# Nanobody edits against a Bacteroides DUF4136 protein

The target was a DUF4136 domain-containing protein from Bacteroides, possibly a single domain of it. The site comprised a methionine-rich helix (Thr147 to Met161), neighbouring strands, and a stretch around Glu49. All structures and binding outcomes here were computed; none came from an experiment.

Target sequence: MLLVCTPMLFAGNINDLFEKWKKDYQKSELVKWEEKIATEKDNAEIREESGIADLSVKKGEGFESSSAEVAKVLRADMANLKIDQPFVPIFNQKLPDNTLITILGHKGSKNWDKAYIVVVDKNNKSTVFRVEGSLSDASYKEHIESTVAMINQMAAMMSMMK

Starting nanobody (VHH): QVQLVETGGGLVQPGGSLRLSCTASGFKGIIVYMTWYRQAPGKQRELVAVIMNLGSIDNYTDSVRGRFTISRDNTKNMVYLQMNSLKPEDTAVYYCNVNGDDSWGQGTQVTVSS

Numbering is sequential along each chain, not by an antibody scheme. Edits always refer to the binder.

## Round 1: G55L+D58N+N59R

With G55L+D58N+N59R in CDR2, the binder was predicted to outbind the starting design. Arg59 replaced a hydrogen bond to the target's Met158 backbone with salt bridges to Asp97 and Asp121 and a hydrogen bond to Thr99. Leu55 packed against target Ile117, Val119 and Thr127, where glycine had only grazed Thr127. These gains plausibly outweighed the loss of Asp58's salt bridge to target Lys122 and of framework hydrogen bonds to target Lys162. The edits were carried forward together.

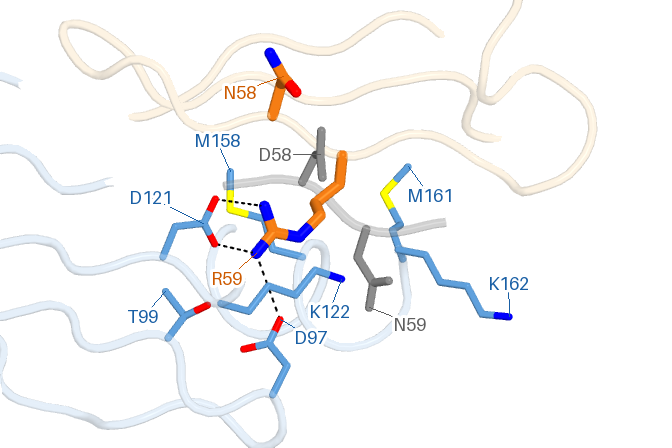
N59R and D58N near target Asp97, Asp121 and Lys122, with old side chains gray, new ones orange and target residues blue. Only one of the repeated predictions is pictured each time, with dashes for its possible hydrogen bonds; the text follows the consensus of the predictions, so the two can differ.

## Round 2: M52L

Swapping in M52L left a weaker predicted binder than the best design so far, and it was dropped. Both side chains at this CDR2 position touched target Met154. Branched leucine may have fitted less comfortably than flexible methionine, although the contacts barely distinguished them.

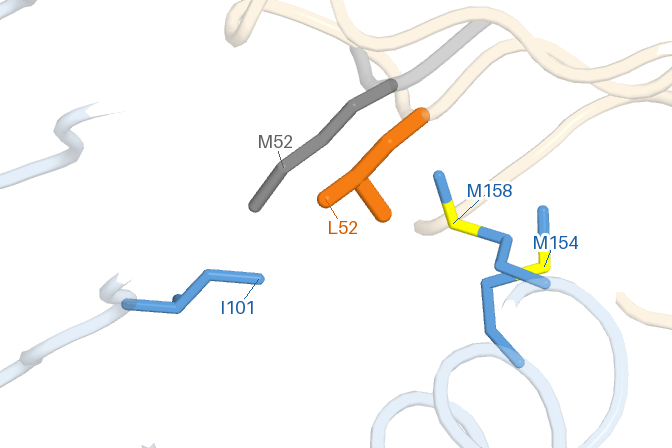
M52L with target Ile101, Met154 and Met158.

## Round 3: V32M

When the binder carried V32M in CDR1, its predicted affinity fell sharply. Methionine kept valine's contacts with target Met150 and Ile151 and reached Thr147, but binder Arg59 lost its salt bridge to target Asp121. The longer side chain may have displaced the binder from the helix. Val32 stayed.

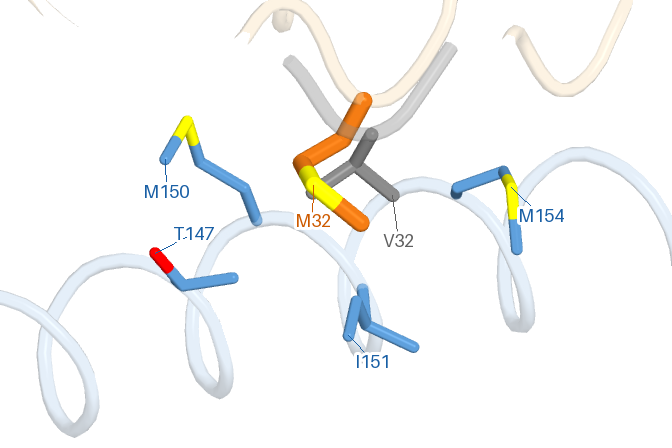
V32M with target Thr147, Met150, Ile151 and Met154.

## Round 4: G29F+S56N

With G29F+S56N in place, the binder appeared in the prediction to outbind the best design so far. In CDR1, Phe29 formed backbone hydrogen bonds with target Glu49 and Ser50, where glycine had bonded only Ser50, and binder Phe27 gained contact with Glu49. In CDR2, Asn56 gave up serine's hydrogen bond to target Glu64. A better-seated CDR1 could explain the gain, but the edits were not separated. Both were kept.

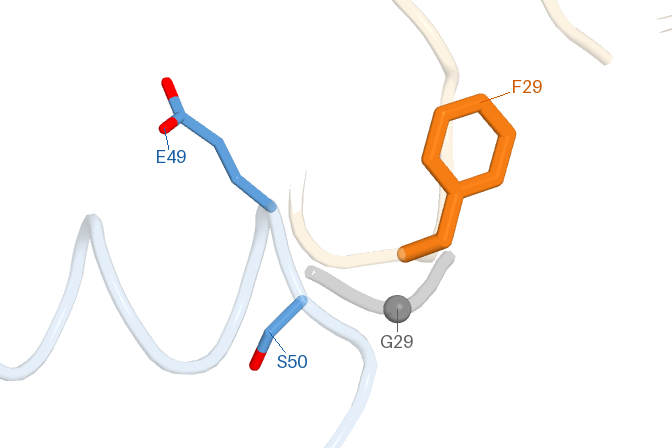
G29F with target Glu49 and Ser50.

## Round 5: I57V+N99L

Swapping in I57V+N99L left a far weaker predicted binder, with no reliable pose. In CDR2, Ile57 had lain against target Val119 and Asp121; in CDR3, Asn99 had touched target Met150. Shortening the former or making the latter nonpolar could have been responsible, and neither was kept.

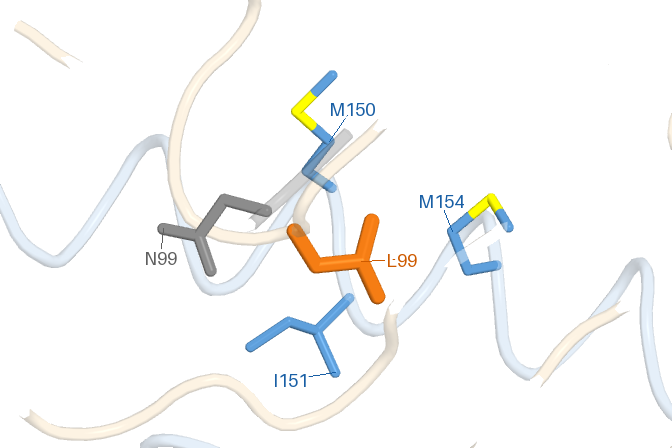
N99L with target Met150, Ile151 and Met154.

## Round 6: F27A+Y33K+L54F

Predicted affinity dropped steeply with F27A+Y33K+L54F, and the set was discarded. No dependable pose emerged. Binder Phe27 had touched target Glu49, while Leu54 had no stable contact. In CDR1, Tyr33 had covered target Met150, Met154 and Met157 and hydrogen-bonded to Gln153. Lysine would put a charge on that oily surface, a plausible but unisolated cause.

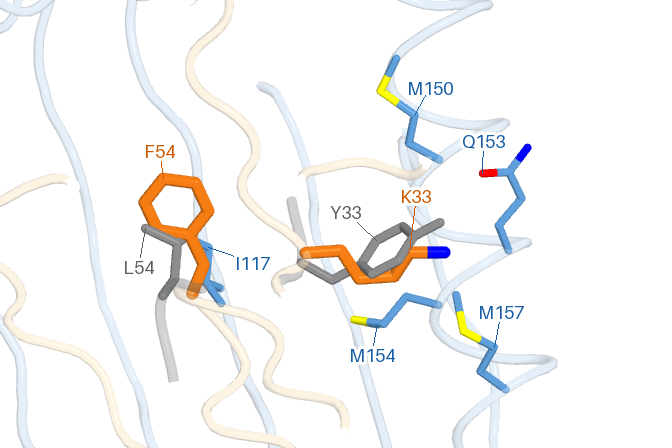
Y33K and L54F, laid onto the earlier design's pose, near target Ile117, Gln153 and Met154.

## Round 7: R59Y

With R59Y in place, the modelled binder fell far short of the best design so far. Tyrosine touched target Asp97, Met158 and Met161 but lost arginine's salt bridges to Asp97 and Asp121 and its hydrogen bond to Thr99. This suggested that the acidic patch favored a positive charge, despite nearby target Lys122. Arg59 was retained.

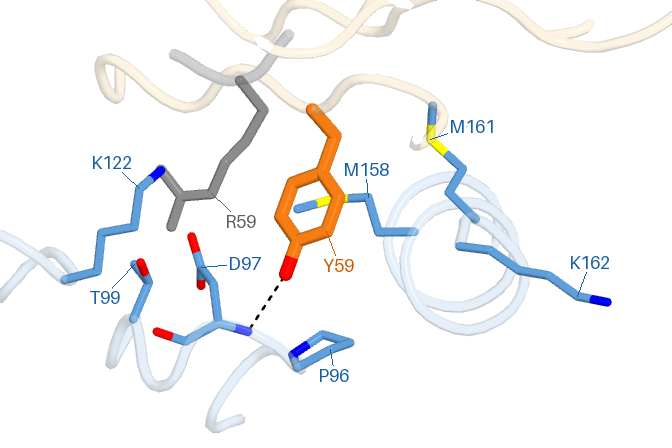
R59Y with target Asp97, Thr99, Lys122 and Met158.

## Round 8: I57H

Swapping in I57H weakened predicted binding and changed the pose. Isoleucine had packed against target Val119 and Asp121, whereas histidine only brushed Asp121. A flat, polar ring probably suited this strand surface less well than an aliphatic side chain, so Ile57 stayed.

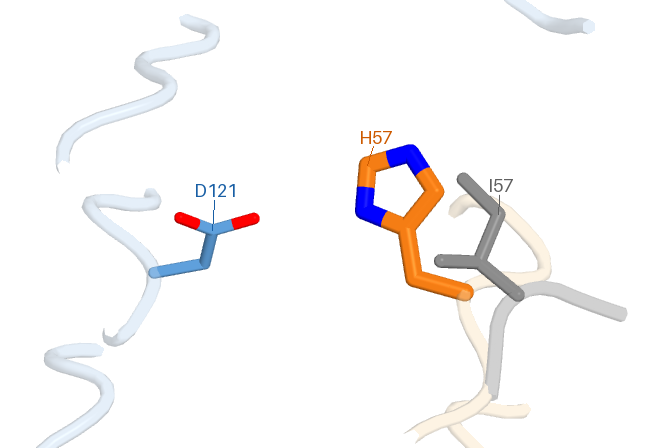
I57H near target Asp121, with the old binder laid onto the new pose.

## Round 9: Y33F+I57E+R59S

When the binder carried Y33F+I57E+R59S, its expected affinity fell greatly, and it could not be placed with confidence. Phe33 lacked the hydroxyl available to bond target Gln153, Glu57 put an acid where isoleucine had touched target Asp121, and Ser59 could not form salt bridges. Any of these might have contributed, and none was kept.

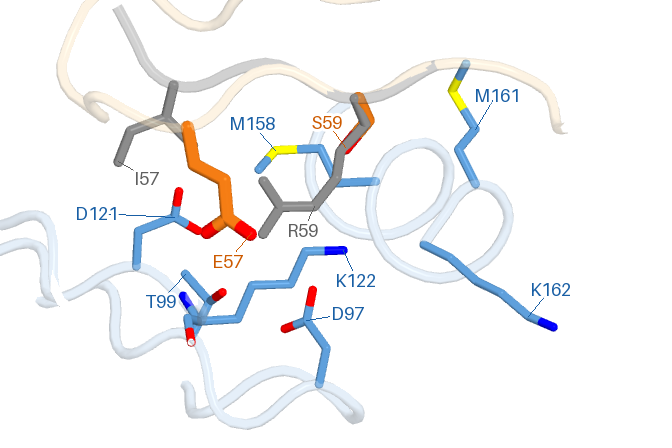
R59S and I57E, laid onto the earlier design's pose, near target Asp97, Asp121 and Lys122.

## Round 10: F29G+R59N

With F29G+R59N restoring the starting residues at both positions, the binder was predicted to underperform the best design so far. Gly29 only skimmed target Glu49 and Ser50, and binder Phe27 and Lys28 lost nearby contacts. Asn59 regained its bond to the target's Met158 backbone but lacked the salt bridges. Either loss could have mattered, and the pair was dropped.

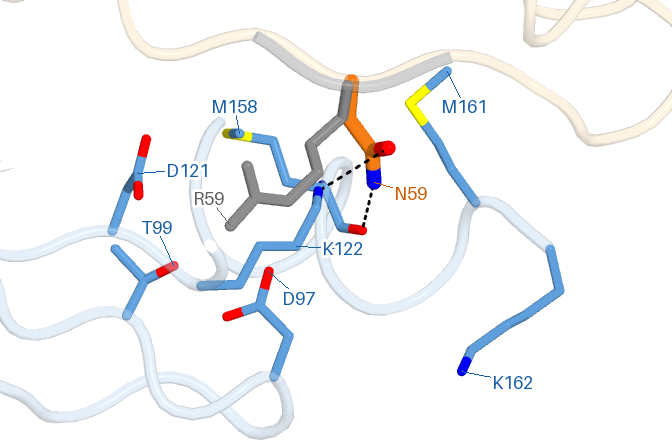
R59N with target Asp97, Asp121 and Met158.

## Round 11: F27Y+V50M+N56V

Swapping in F27Y+V50M+N56V left a binder of about equal predicted strength, and the edits were not adopted. In CDR2, Met50 extended valine's contact with target Met161 to Met154, Met157 and Met158. Tyr27 still touched target Glu49, and position 56 remained peripheral. The extra packing brought no net benefit, though opposing effects could have cancelled.

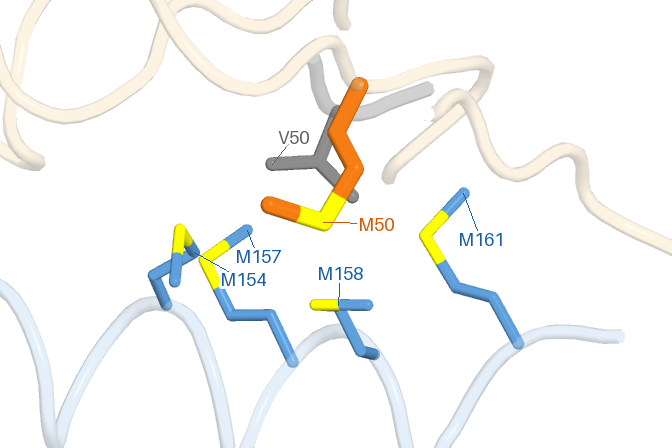
V50M with target Met154, Met157, Met158 and Met161.

## Round 12: V32I+Y33L+I57P

With V32I+Y33L+I57P, computed affinity fell heavily and no credible pose remained. Ile32 added bulk where valine had met target Met150 and Ile151, Leu33 removed the ring and hydroxyl that had engaged the helix, and Pro57 may have distorted CDR2 near target Val119. Their effects could not be separated, and all were discarded.

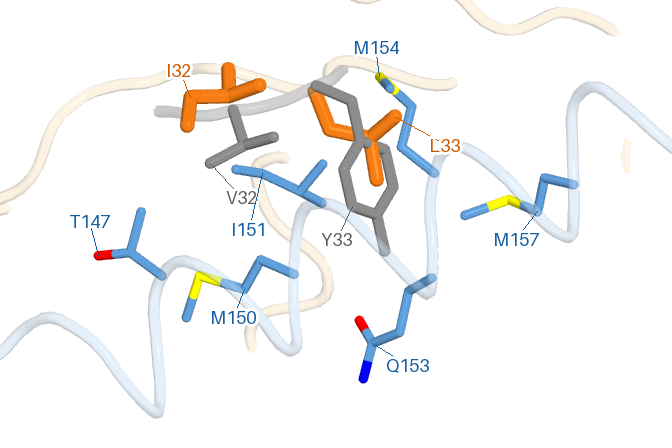
Y33L and V32I, laid onto the earlier design's pose, near target Met150, Ile151 and Gln153.

## Round 13: L55V

With L55V in place, the binder was predicted to outbind the best design so far. Valine kept leucine's contacts with target Val119 and Thr127 but no longer reached Ile117. Meanwhile, binder Val50 gained target Met157 and Met158, and binder Ile57 gained target Ile101. The shorter side chain may have let CDR2 settle closer. It was carried forward.

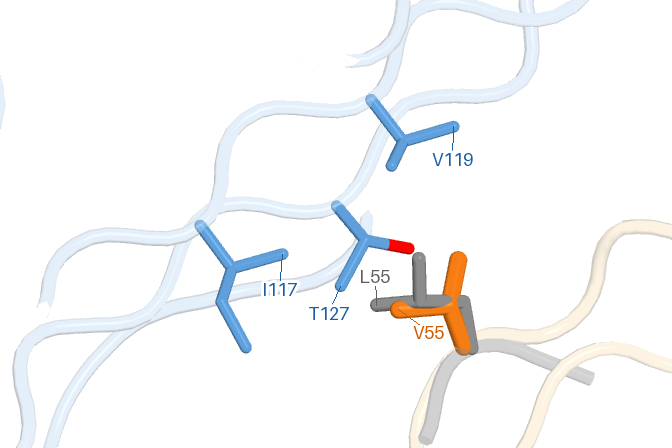
L55V with target Ile117, Val119 and Thr127.

## Round 14: K28H+R59Y

Swapping in K28H+R59Y left a much weaker predicted binder, and both were dropped. In CDR1, histidine lost Lys28's salt bridge and hydrogen bond to target Glu48 and its contact with Gly51. Tyr59 again forfeited the salt bridges to target Asp97 and Asp121. Because R59Y alone had been very costly, the share due to K28H remained unknown.

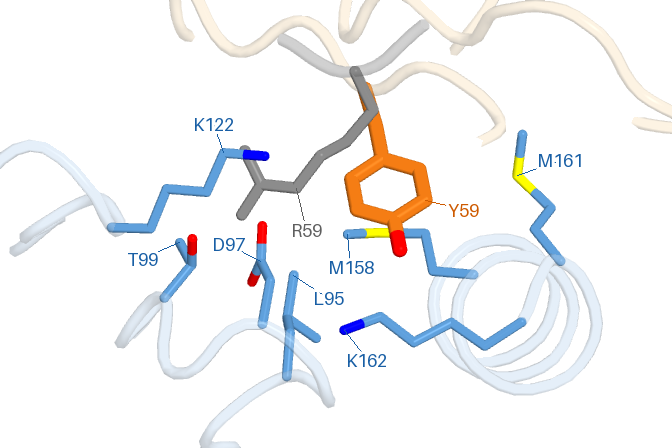
R59Y with target Asp97, Thr99, Lys122 and Met161.

## Round 15: F29I

When the binder carried F29I, its predicted affinity fell sharply, so Phe29 stayed. The backbone hydrogen bonds to target Glu49 and Ser50 persisted, while binder Ile30 and Val32 gained target Thr147 and binder Ile57 lost target Ile101. These small shifts did not explain so large a loss.

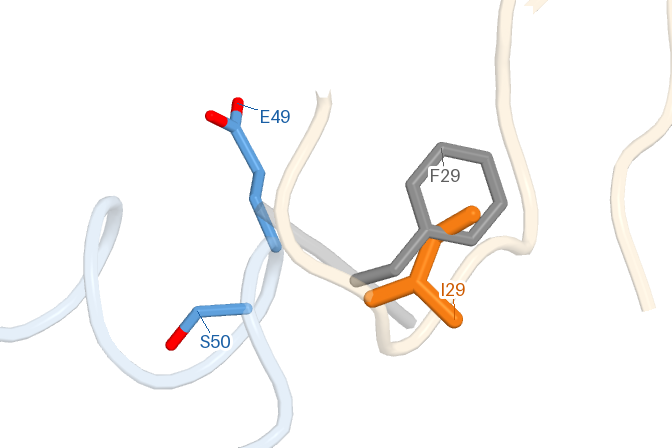
F29I with target Glu49 and Ser50.

## The final design and the target's preferences

The best design came from round 13 and differed from the start by G29F+G55V+S56N+D58N+N59R. It was predicted to bind far better than the start, with a confidently modelled interface.

Final sequence: QVQLVETGGGLVQPGGSLRLSCTASGFKFIIVYMTWYRQAPGKQRELVAVIMNLVNINRYTDSVRGRFTISRDNTKNMVYLQMNSLKPEDTAVYYCNVNGDDSWGQGTQVTVSS

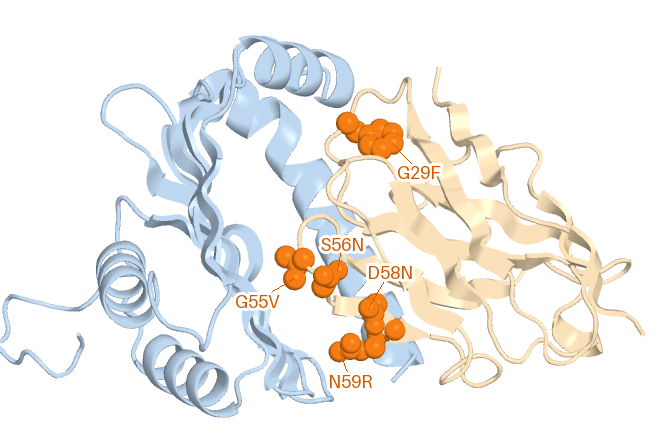
The final complex, with the target pale blue, the binder pale orange and side chains differing from the start as orange spheres.

The predictions favored a largely nonpolar centre flanked by polar contacts. Against the target's methionine-rich helix, they preferred compact Val32 and flexible Met52 in the binder. Tyr33 also lay there, bonding target Gln153, although it was never edited alone. Against the target's strands, they favored aliphatic side chains: valine over leucine at binder position 55, and isoleucine over histidine at 57.

On one flank, the predictions favored binder Arg59, whose long, positive side chain reached target Asp97 and Asp121. On the other, they favored Phe29, its backbone paired with target Glu49 and Ser50, beside a salt bridge from binder Lys28 to target Glu48. They argued against an uncharged residue at binder position 59, methionine at 32, leucine at 52, a polar ring at 57 and isoleucine at 29.